The target was a MarR family transcriptional regulator from Pseudomonadota.

Target sequence: MNQEADSLLQLGSILTNIFSLYDRWAKEQGINPTTFSILYSLYPEETCTQSDICTLWGIAKQTISTQSNDLMDRGLLHIEQDNDNRRRKLLRLTDAGRDYARPFVEPLHRAEEKAFATLGPELGQQLLRGAAQFQSAFAAELAGSEAKED

Starting minibinder: MSIREKEREIYLKLMILGFKVRAYYKMKAAAGDEGYDDDDESADAAAIRLHDAASSFFELQFKGELSSEIADEIIEILDEVDEVLNRLLQ

Backbone model:
């Protein structure tokens, strides 16, 4: 196994363990992890599309749609079709939804901020640059490894 | 392969497959996201299988109940998911 493959195994271990912390947090709070992902995505933002959440979390479109409709039926979420792009659904927390999300999201954000701060500015910036570059390069390789579009 | 080596392989597969799922949805969004087709159905099924496999892996690992045999079963599921996602990303 070459050095790059060894590094990818380490990266995989680290990243999946980091993501598992979010899933474990949701379960400990008694909230469906998909519902948590929607709330987490919308809490710091004004709006998101369903595609944004699918892209961010790797969650099925149908699963996001089902949980989004449940939240809407409970008065916690607004869903609207984008008039300029009929294939997009814009999601937004209601005031009640934001209050509902707060105890799940704010403690986690504080923990994230404290953990990131321990890196210091130089290492933190290097981490962000490295992750962004890897993400872009890997996405490009996956798209480019297929036949060119006609 | 030792259980430690299988665990590391599972972590890597989970990471790679997560990127592939996200790449699919990003590709569909960029292409205009017109409706819900057979490819979307396949991607959704793959994403659900991936999530279920990851959830099982982390739960069993946390409980100290991940055996070599169960790890092999998880790897097999992840390989099946990979096959689907590679086809979708062609």
């Amino acid at each position: 196994m070459n050095q790059e493959a060894d590094s990818l195994l380490q990266l995989g271990s680290i990243l999946t363990n980091i993501f598992s912390l979010y899933d474990r947090w949701a379960k400990e709070q008694g909230i469906n992890p998909t519902t948590f992902s929607i709330l987490y995505s919308l809490y710091p933002e004004e709006t998101c599309t369903q595609s944004d959440i699918c892209t961010l979390w790797g969650i099925a479109k149908q699963t996001i749609s089902t949980q989004s409709n449940d939240l809407m039926d409970r008065g916690l979420l607004h869903i609207e079709q984008d008039n300029d792009n009929r294939r997009r659904k814009l999601l937004r927390l209601t005031d009640a939804g934001r209050d509902y999300a707060r105890p799940f999201v704010e403690p986690l954000h504080r923990a994230e901020e404290k953990a990131f701060a321990t890196l210091g500015p130089e290492l933190g910036q290097q981490l962000l640059r490295g992750a962004a570059q890897f993400q872009s390069a890997f996405a490009a390789e996956l798209a480019g490894s297929e036949a060119k579009e006609d | 392969m030792s259980i430690r080596e299988k665990e590391r392989e599972i972590y890597l597969k989970l990471m790679i497959l997560g990127f592939k799922v996200r790449a699919y949805y990003k590709m569909k969004a960029a292409a205009g996201d017109e409706g819900y087709d057979d490819d979307d159905e396949s991607a959704d099924a793959a994403a659900i299988r991936l999530h279920d496999a990851a959830s099982s892996f982390f739960e069993l690992q946390f409980k100290g109940e991940l055996s070599s045999e169960i790890a092999d079963e998880i790897i097999e599921i992840l390989d099946e998911v990979d096959e689907v996602l590679n086809r979708l990303l062609q």

All structures and effects here came from comparing computed models, not from measurements.

The first mutant changed the binder's alanine 29 to glycine and phenylalanine 58 to histidine. The alanine had grazed the target's Ser51, and the phenylalanine had rested on its Thr16 and Ser20. The pair was predicted to improve binding and became the current lead. The histidine kept only Thr16, while binder Lys26 gained a backbone hydrogen bond to target Thr55. A more polar ring may have suited the hydroxyl-bearing patch, though neither mutation was tested alone.

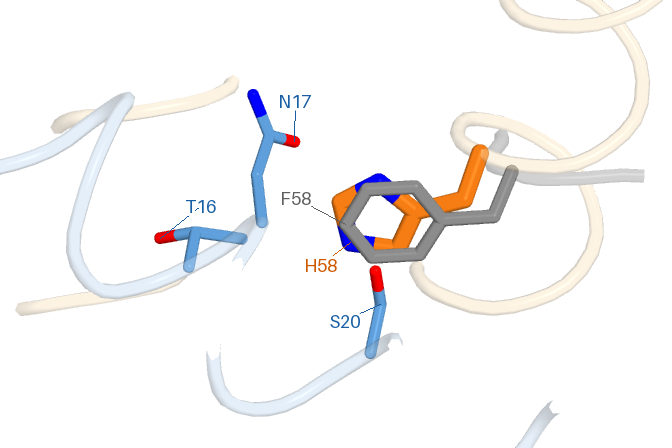
Phenylalanine 58 to histidine, with the old side chain gray, the new one orange, and target Thr16, Asn17 and Ser20 blue. In every panel, a dashed line is a polar contact in that particular model; some don't hold up in repeat predictions, and the text doesn't count them.

Next came tyrosine 24 to phenylalanine, lysine 26 to asparagine and aspartate 44 to glutamate. The tyrosine had no lasting contact and the lysine bonded to target Thr55. The aspartate lay against target Ala60 and Lys61, hydrogen bonding to the backbone of Lys61 and Gln62. This was predicted to impair binding severely, and no reliable binding pose emerged. Glutamate's extra carbon may have misaligned those short-range bonds.

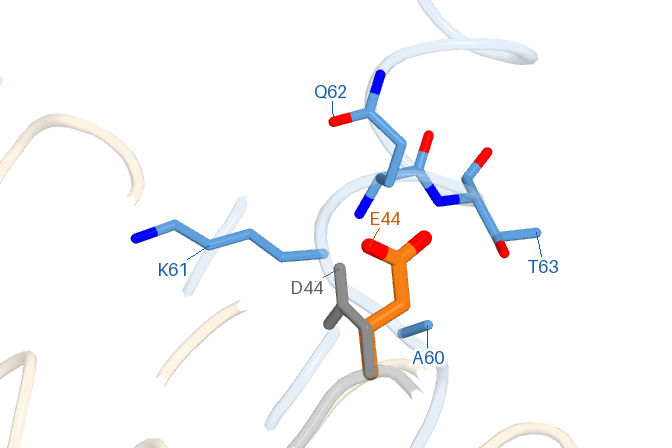
Aspartate 44 to glutamate, overlaid on the earlier pose near target Ala60, Lys61 and Gln62.

Another mutant combined leucine 14 to glutamate, glutamate 34 to asparagine and alanine 47 to glutamine. The leucine lacked a steady partner, the glutamate bonded to target Ser51, and the alanine touched target Ala60. The set was predicted to be harmful. The glutamine reached target Gly58, Ile59 and Ala60, but binder Ile48 lost Ala60, suggesting that the longer side chain displaced existing packing.

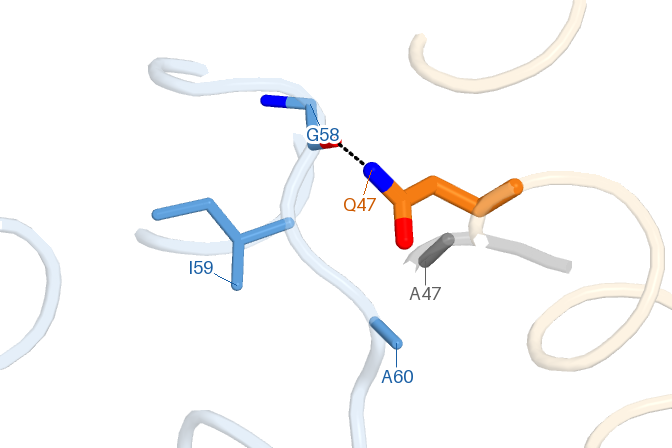
Alanine 47 to glutamine beside target Gly58, Ile59 and Ala60.

Tyrosine 36 to aspartate and phenylalanine 62 to glutamate then accompanied aspartate 44 to glutamate. The tyrosine, like the original aspartate, had contacted target Lys61, and the phenylalanine had brushed target Arg24. Predicted binding was greatly impaired, with no dependable placement. Disturbed backbone bonds or added negative charge could have contributed.

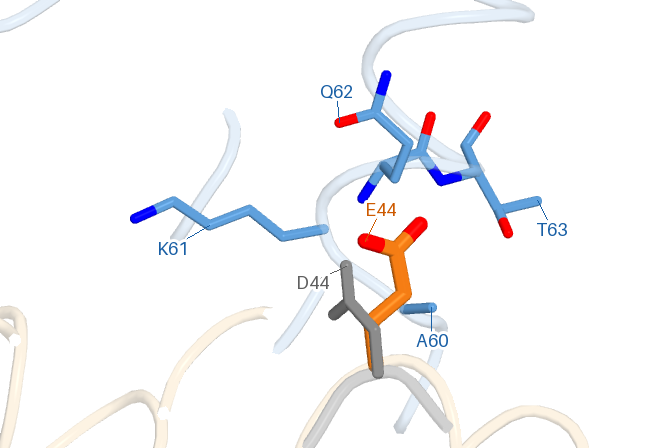
Aspartate 44 to glutamate, superimposed on the earlier pose beside target Ala60 through Thr63.

Leucine 14 to histidine, glutamate 34 to lysine, serine 55 to glutamate and phenylalanine 62 to valine were tried together. Their only contacts had been the glutamate's bond to target Ser51 and the phenylalanine's light touch on target Arg24. The combination was predicted to be very harmful and left the pose uncertain. Lysine was probably unwelcome among the target's positively charged Lys61, Arg87 and Arg88.

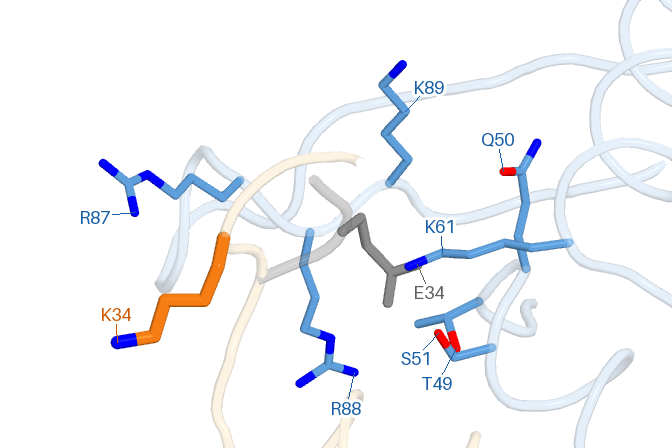
Glutamate 34 to lysine, overlaid on the earlier pose near target Ser51, Lys61, Arg87 and Arg88.

Lysine 26 to asparagine was paired with glutamate 34 to aspartate, replacing residues bonded to target Thr55 and Ser51, respectively. This was predicted to impair binding. Yet both bonds survived, and the aspartate added contacts with target Arg87, Arg88 and Lys89, so the contacts did not explain the decline.

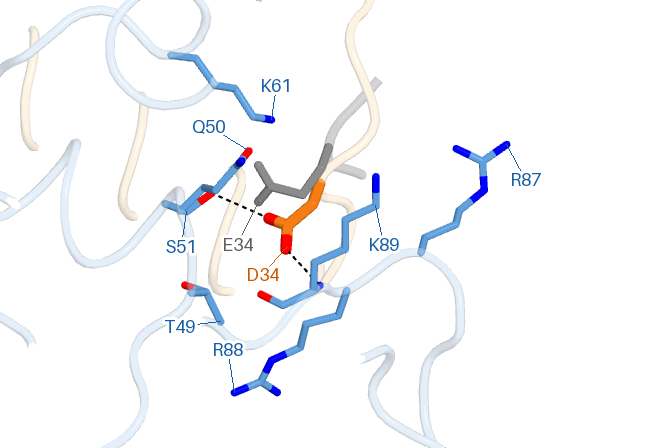
Glutamate 34 to aspartate among target Ser51, Arg87, Arg88 and Lys89.

The next mutant carried leucine 12 to phenylalanine, arginine 22 to methionine and aspartate 44 to tryptophan. On the target, the leucine had touched Leu9, the arginine had bonded to the backbone of Thr55, Leu56 and Trp57, and the aspartate to that of Lys61 and Gln62. A large impairment was predicted, without a credible pose. Neither methionine nor tryptophan could reproduce those hydrogen bonds, a likely cause.

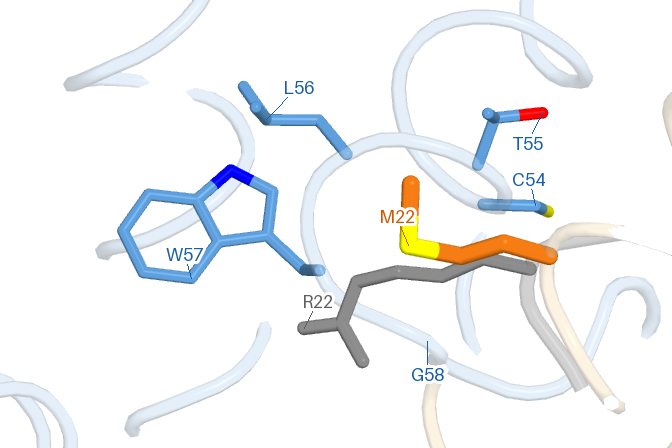
Arginine 22 to methionine, placed on the earlier pose beside target Thr55, Leu56 and Trp57.

Arginine 8 to glutamine, tyrosine 11 to leucine and histidine 58 to glutamine altered residues lying against target Leu9, Ser13 and Thr16, respectively. Together they were predicted to be helpful, and this mutant became the current lead. Binder Gln8 touched target Met1 and Leu9, while binder Gln58 only grazed Thr16. The new leucine also met Leu9, and binder Glu34 gained a backbone bond to target Arg87; either could have helped.

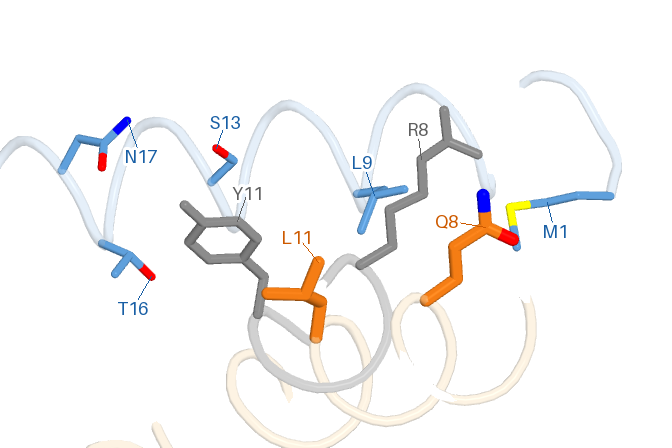
Tyrosine 11 to leucine and arginine 8 to glutamine near target Met1, Leu9 and Ser13.

Onto that lead went leucine 11 to alanine, aspartate 33 to glutamate, alanine 47 to tryptophan and isoleucine 48 to tyrosine. The leucine had touched target Leu9, the aspartate had formed a salt bridge with target Arg87, and the other two had met target Ala60. The mutations were predicted to impair binding heavily. Both aromatics found new hydrogen bonds, but apparently could not offset losing the Leu9 contact, the salt bridge and binder Glu34's links to target Ser51 and Lys61.

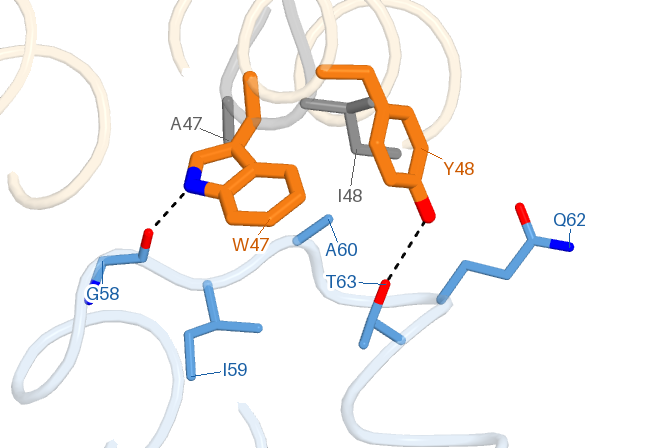
Alanine 47 to tryptophan and isoleucine 48 to tyrosine around target Gly58, Ala60 and Thr63.

Leucine 11 to tyrosine was then combined with methionine 27 to arginine, lysine 28 to arginine and glutamate 34 to aspartate. The leucine had contacted target Leu9, the methionine nothing consistently, and the lysine target Ser51 only faintly. The glutamate had engaged target Ser51, Lys61, Arg87 and Arg88. This mutant was predicted to improve binding and took over as the current lead.

The restored tyrosine covered target Gly12, Ser13 and Thr16, and the aspartate lay against target Arg88, bonding to the backbone of Arg87 and Lys89. Binder Arg27 found no partner, and binder Arg28 sat near the similarly charged target Lys61. Broader packing may have outweighed that repulsion, but the same aspartate had appeared in a harmful pair, so its own contribution was unclear.

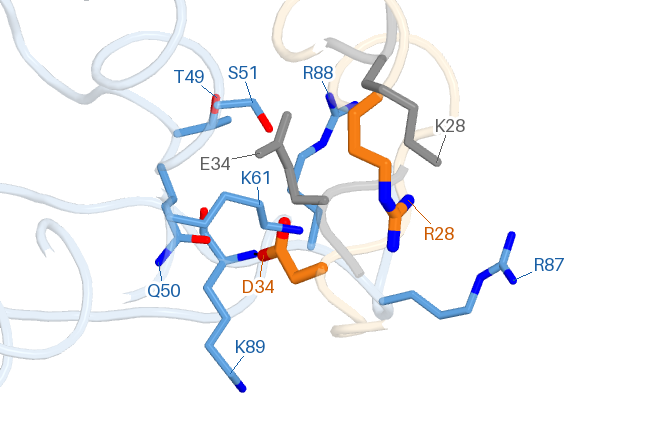
Glutamate 34 to aspartate and lysine 28 to arginine near target Lys61, Arg87, Arg88 and Lys89.

Leucine 12 to methionine, lysine 26 to glutamine, aspartate 34 to leucine and aspartate 44 to glutamate followed. In that order, the originals had contacted the target's Leu8 and Leu9, Thr55, Arg87 through Lys89, and Ala60 through Gln62. The changes were predicted to be highly harmful, and no trustworthy pose remained. Disrupting both aspartates' hydrogen bonds was a plausible reason.

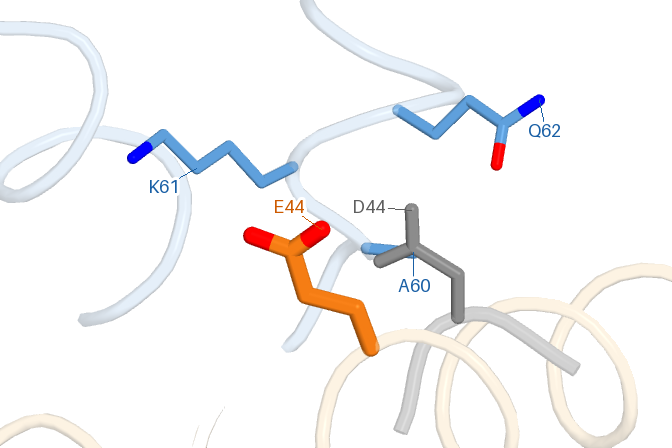
Aspartate 44 to glutamate beside target Ala60, Lys61 and Gln62.

Another mutant had lysine 26 to proline, serine 42 to isoleucine and glutamine 58 to phenylalanine. The lysine had bonded to target Thr55 and the glutamine to target Asn17, while the serine had no regular partner. Binding was predicted to be strongly impaired. The phenylalanine settled on target Thr16 and Ser20, but both bonds vanished, as did those of binder Asp34. Proline may have distorted the first helix and the loop after it.

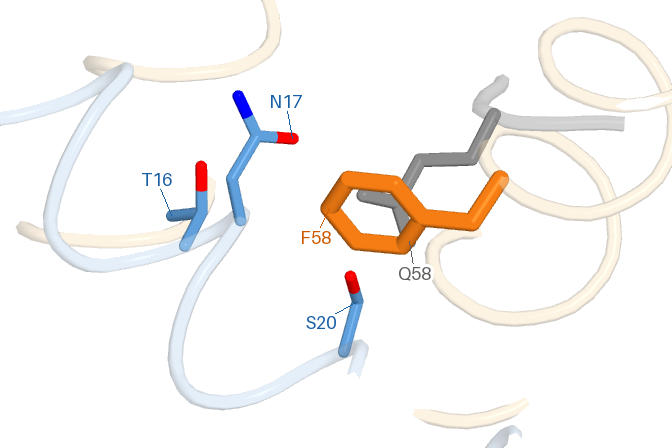
Glutamine 58 to phenylalanine near target Thr16, Asn17 and Ser20.

Methionine 15 to histidine came with aspartate 34 to tyrosine, leucine 89 to serine and glutamine 90 to arginine. The methionine had nestled against target Leu11, Gly12 and Leu15, the aspartate had held target Arg87 through Lys89, and the terminal pair had lain by target Glu146. This was predicted to do major harm. The histidine and serine made only glancing contacts, the arginine had no steady one, and the tyrosine merely leaned on Arg87. Lost hydrophobic packing and loop bonds probably both mattered.

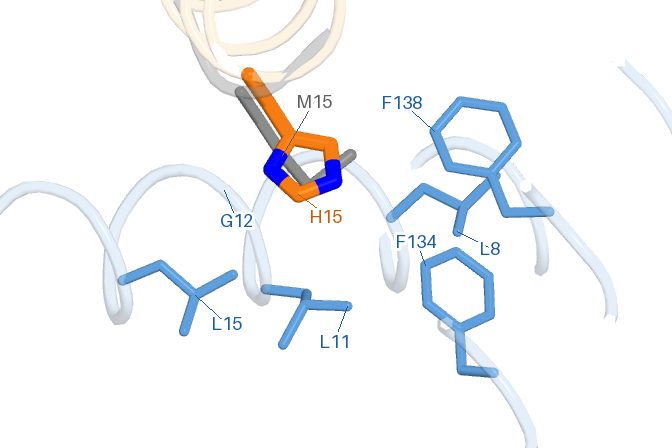
Methionine 15 to histidine among target Leu11, Gly12, Leu15 and Phe138.

Tyrosine 11 to asparagine, tyrosine 25 to tryptophan and glycine 32 to lysine came next. The first tyrosine had covered target Gly12, Ser13 and Thr16, and the second target Cys54, Ala60 and Lys61; the glycine's backbone had bonded to target Asn85. The trio was predicted to impair binding sharply. The Asn85 bond persisted, but the asparagine retained only Ser13, the tryptophan traded Ala60 for Thr55, and binder Asp33 lost its salt bridge. Ring size and shape seemed to matter.

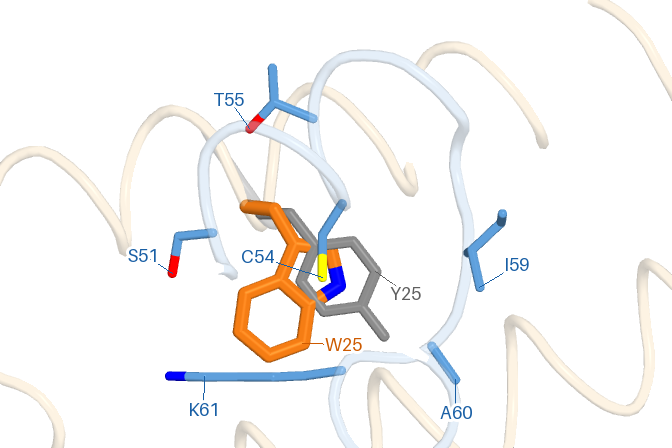
Tyrosine 25 to tryptophan against target Cys54, Thr55, Ala60 and Lys61.

Methionine 1 to glutamine, leucine 14 to isoleucine, glycine 18 to asparagine and tyrosine 36 to aspartate were also tested. Only the leucine and tyrosine had skimmed the target, the former at Thr16 and the latter at Lys61 and Gln62. The mutant was predicted to be very harmful to binding. None of the replacements gained contacts, while binder Arg22, Tyr25 and Asp34 each lost some, suggesting an indirect shift in fit.

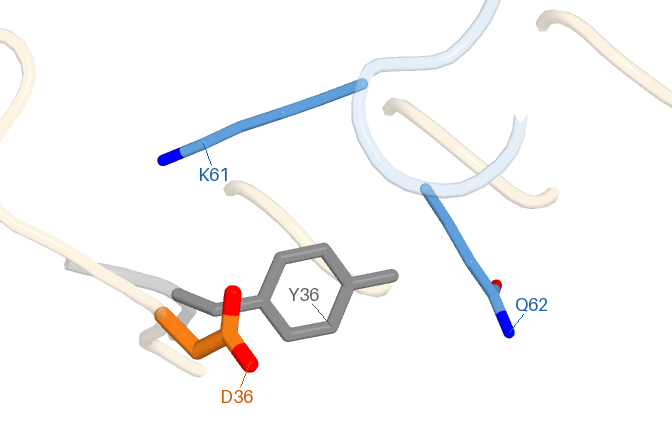
Tyrosine 36 to aspartate near target Lys61 and Gln62.

Tyrosine 25 to glutamine, aspartate 34 to glycine and aspartate 44 to proline replaced residues contacting the target around Cys54, Arg88 and Lys61, respectively. Severe impairment was predicted, and the binder could not be placed reliably. Likely causes included lost packing, lost hydrogen bonds and a proline within the second helix.

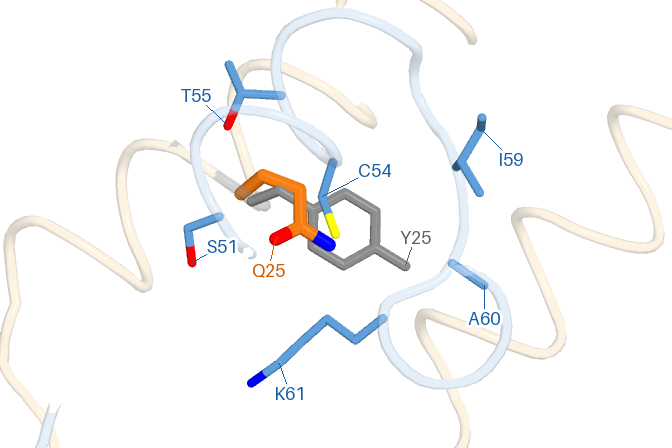
Tyrosine 25 to glutamine, overlaid on the earlier pose by target Cys54, Ala60 and Lys61.

A further mutant joined tyrosine 25 to arginine, glycine 32 to asparagine, aspartate 40 to alanine and glutamine 58 to asparagine. The tyrosine and aspartate had both met target Lys61, the latter through a salt bridge, and the glycine and glutamine had bonded to target Asn85 and Asn17. The set was predicted to be strongly harmful, leaving no convincing pose. Adding a positive charge near Lys61 while removing a negative one may have caused repulsion.

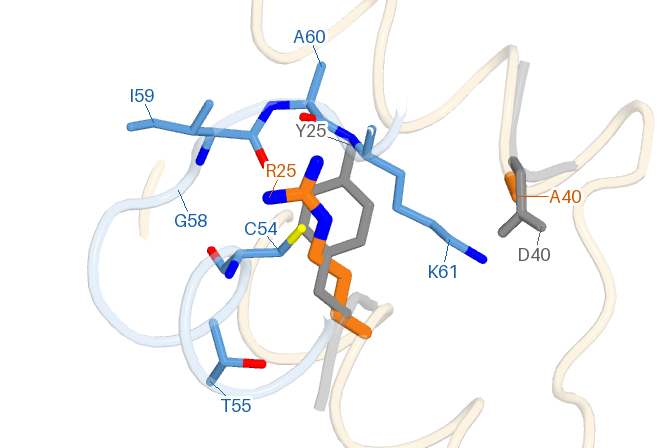
Tyrosine 25 to arginine and aspartate 40 to alanine, superimposed on the earlier pose near target Cys54 and Lys61.

Glutamine 8 to valine, alanine 31 to tryptophan, aspartate 34 to histidine and glycine 35 to aspartate were made together. The glutamine had touched target Leu9, the alanine had no stable contact, the aspartate had held target Arg87 through Lys89, and the glycine's backbone had bonded to target Lys61. These were predicted to impair binding greatly, with the pose unresolved. The binder's loop may have needed its short acid and flexible glycine.

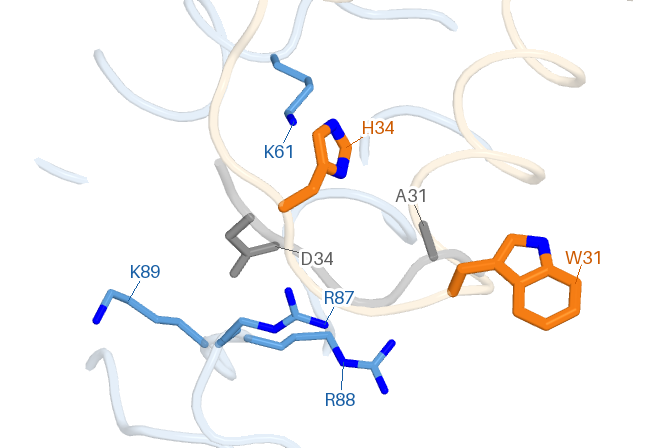
Aspartate 34 to histidine and alanine 31 to tryptophan, placed on the earlier pose near target Lys61 and Arg87 through Lys89.

The best design overall differed from the start by Gln8, Arg27, Arg28, Gly29, Asp34 and Gln58, which together were predicted to improve binding greatly, with a confidently modelled interface.

Final sequence: MSIREKEQEIYLKLMILGFKVRAYYKRRGAAGDDGYDDDDESADAAAIRLHDAASSFQELQFKGELSSEIADEIIEILDEVDEVLNRLLQ

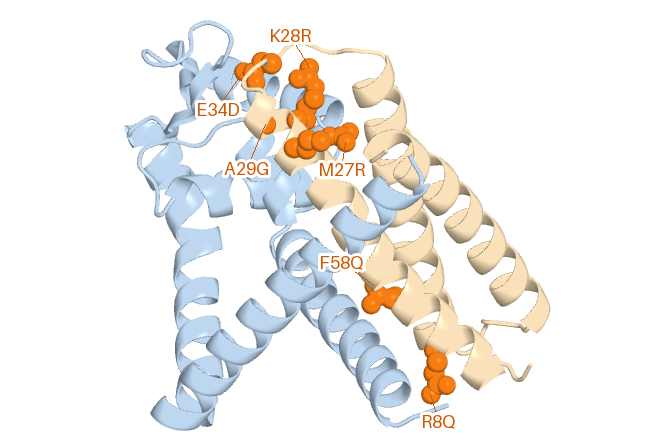
The final complex, with the target pale blue, the binder pale orange and side chains differing from the start as orange spheres.

The predictions favored a binder that laid Tyr11, Leu12 and Met15 along the target's Leu8 to Thr16 helix, supplying aromatic and hydrophobic surface, and set Tyr25 against target Cys54, Ala60 and Lys61. They also favored side chains able to hydrogen bond to the target's backbone: the binder's long Arg22 and short Asp44, plus an acid at position 34. Binder Asp33 and Asp40 complemented target Arg87 and Lys61, and polar residues were preferred at binder position 58. Since mutations always came in groups, these assignments remained inferences. On that basis, the things to avoid in the binder were replacing Asp44 (even with glutamate), Tyr25 or Lys26, enlarging Ala47, removing the acid at position 34, and putting proline into the interface helices.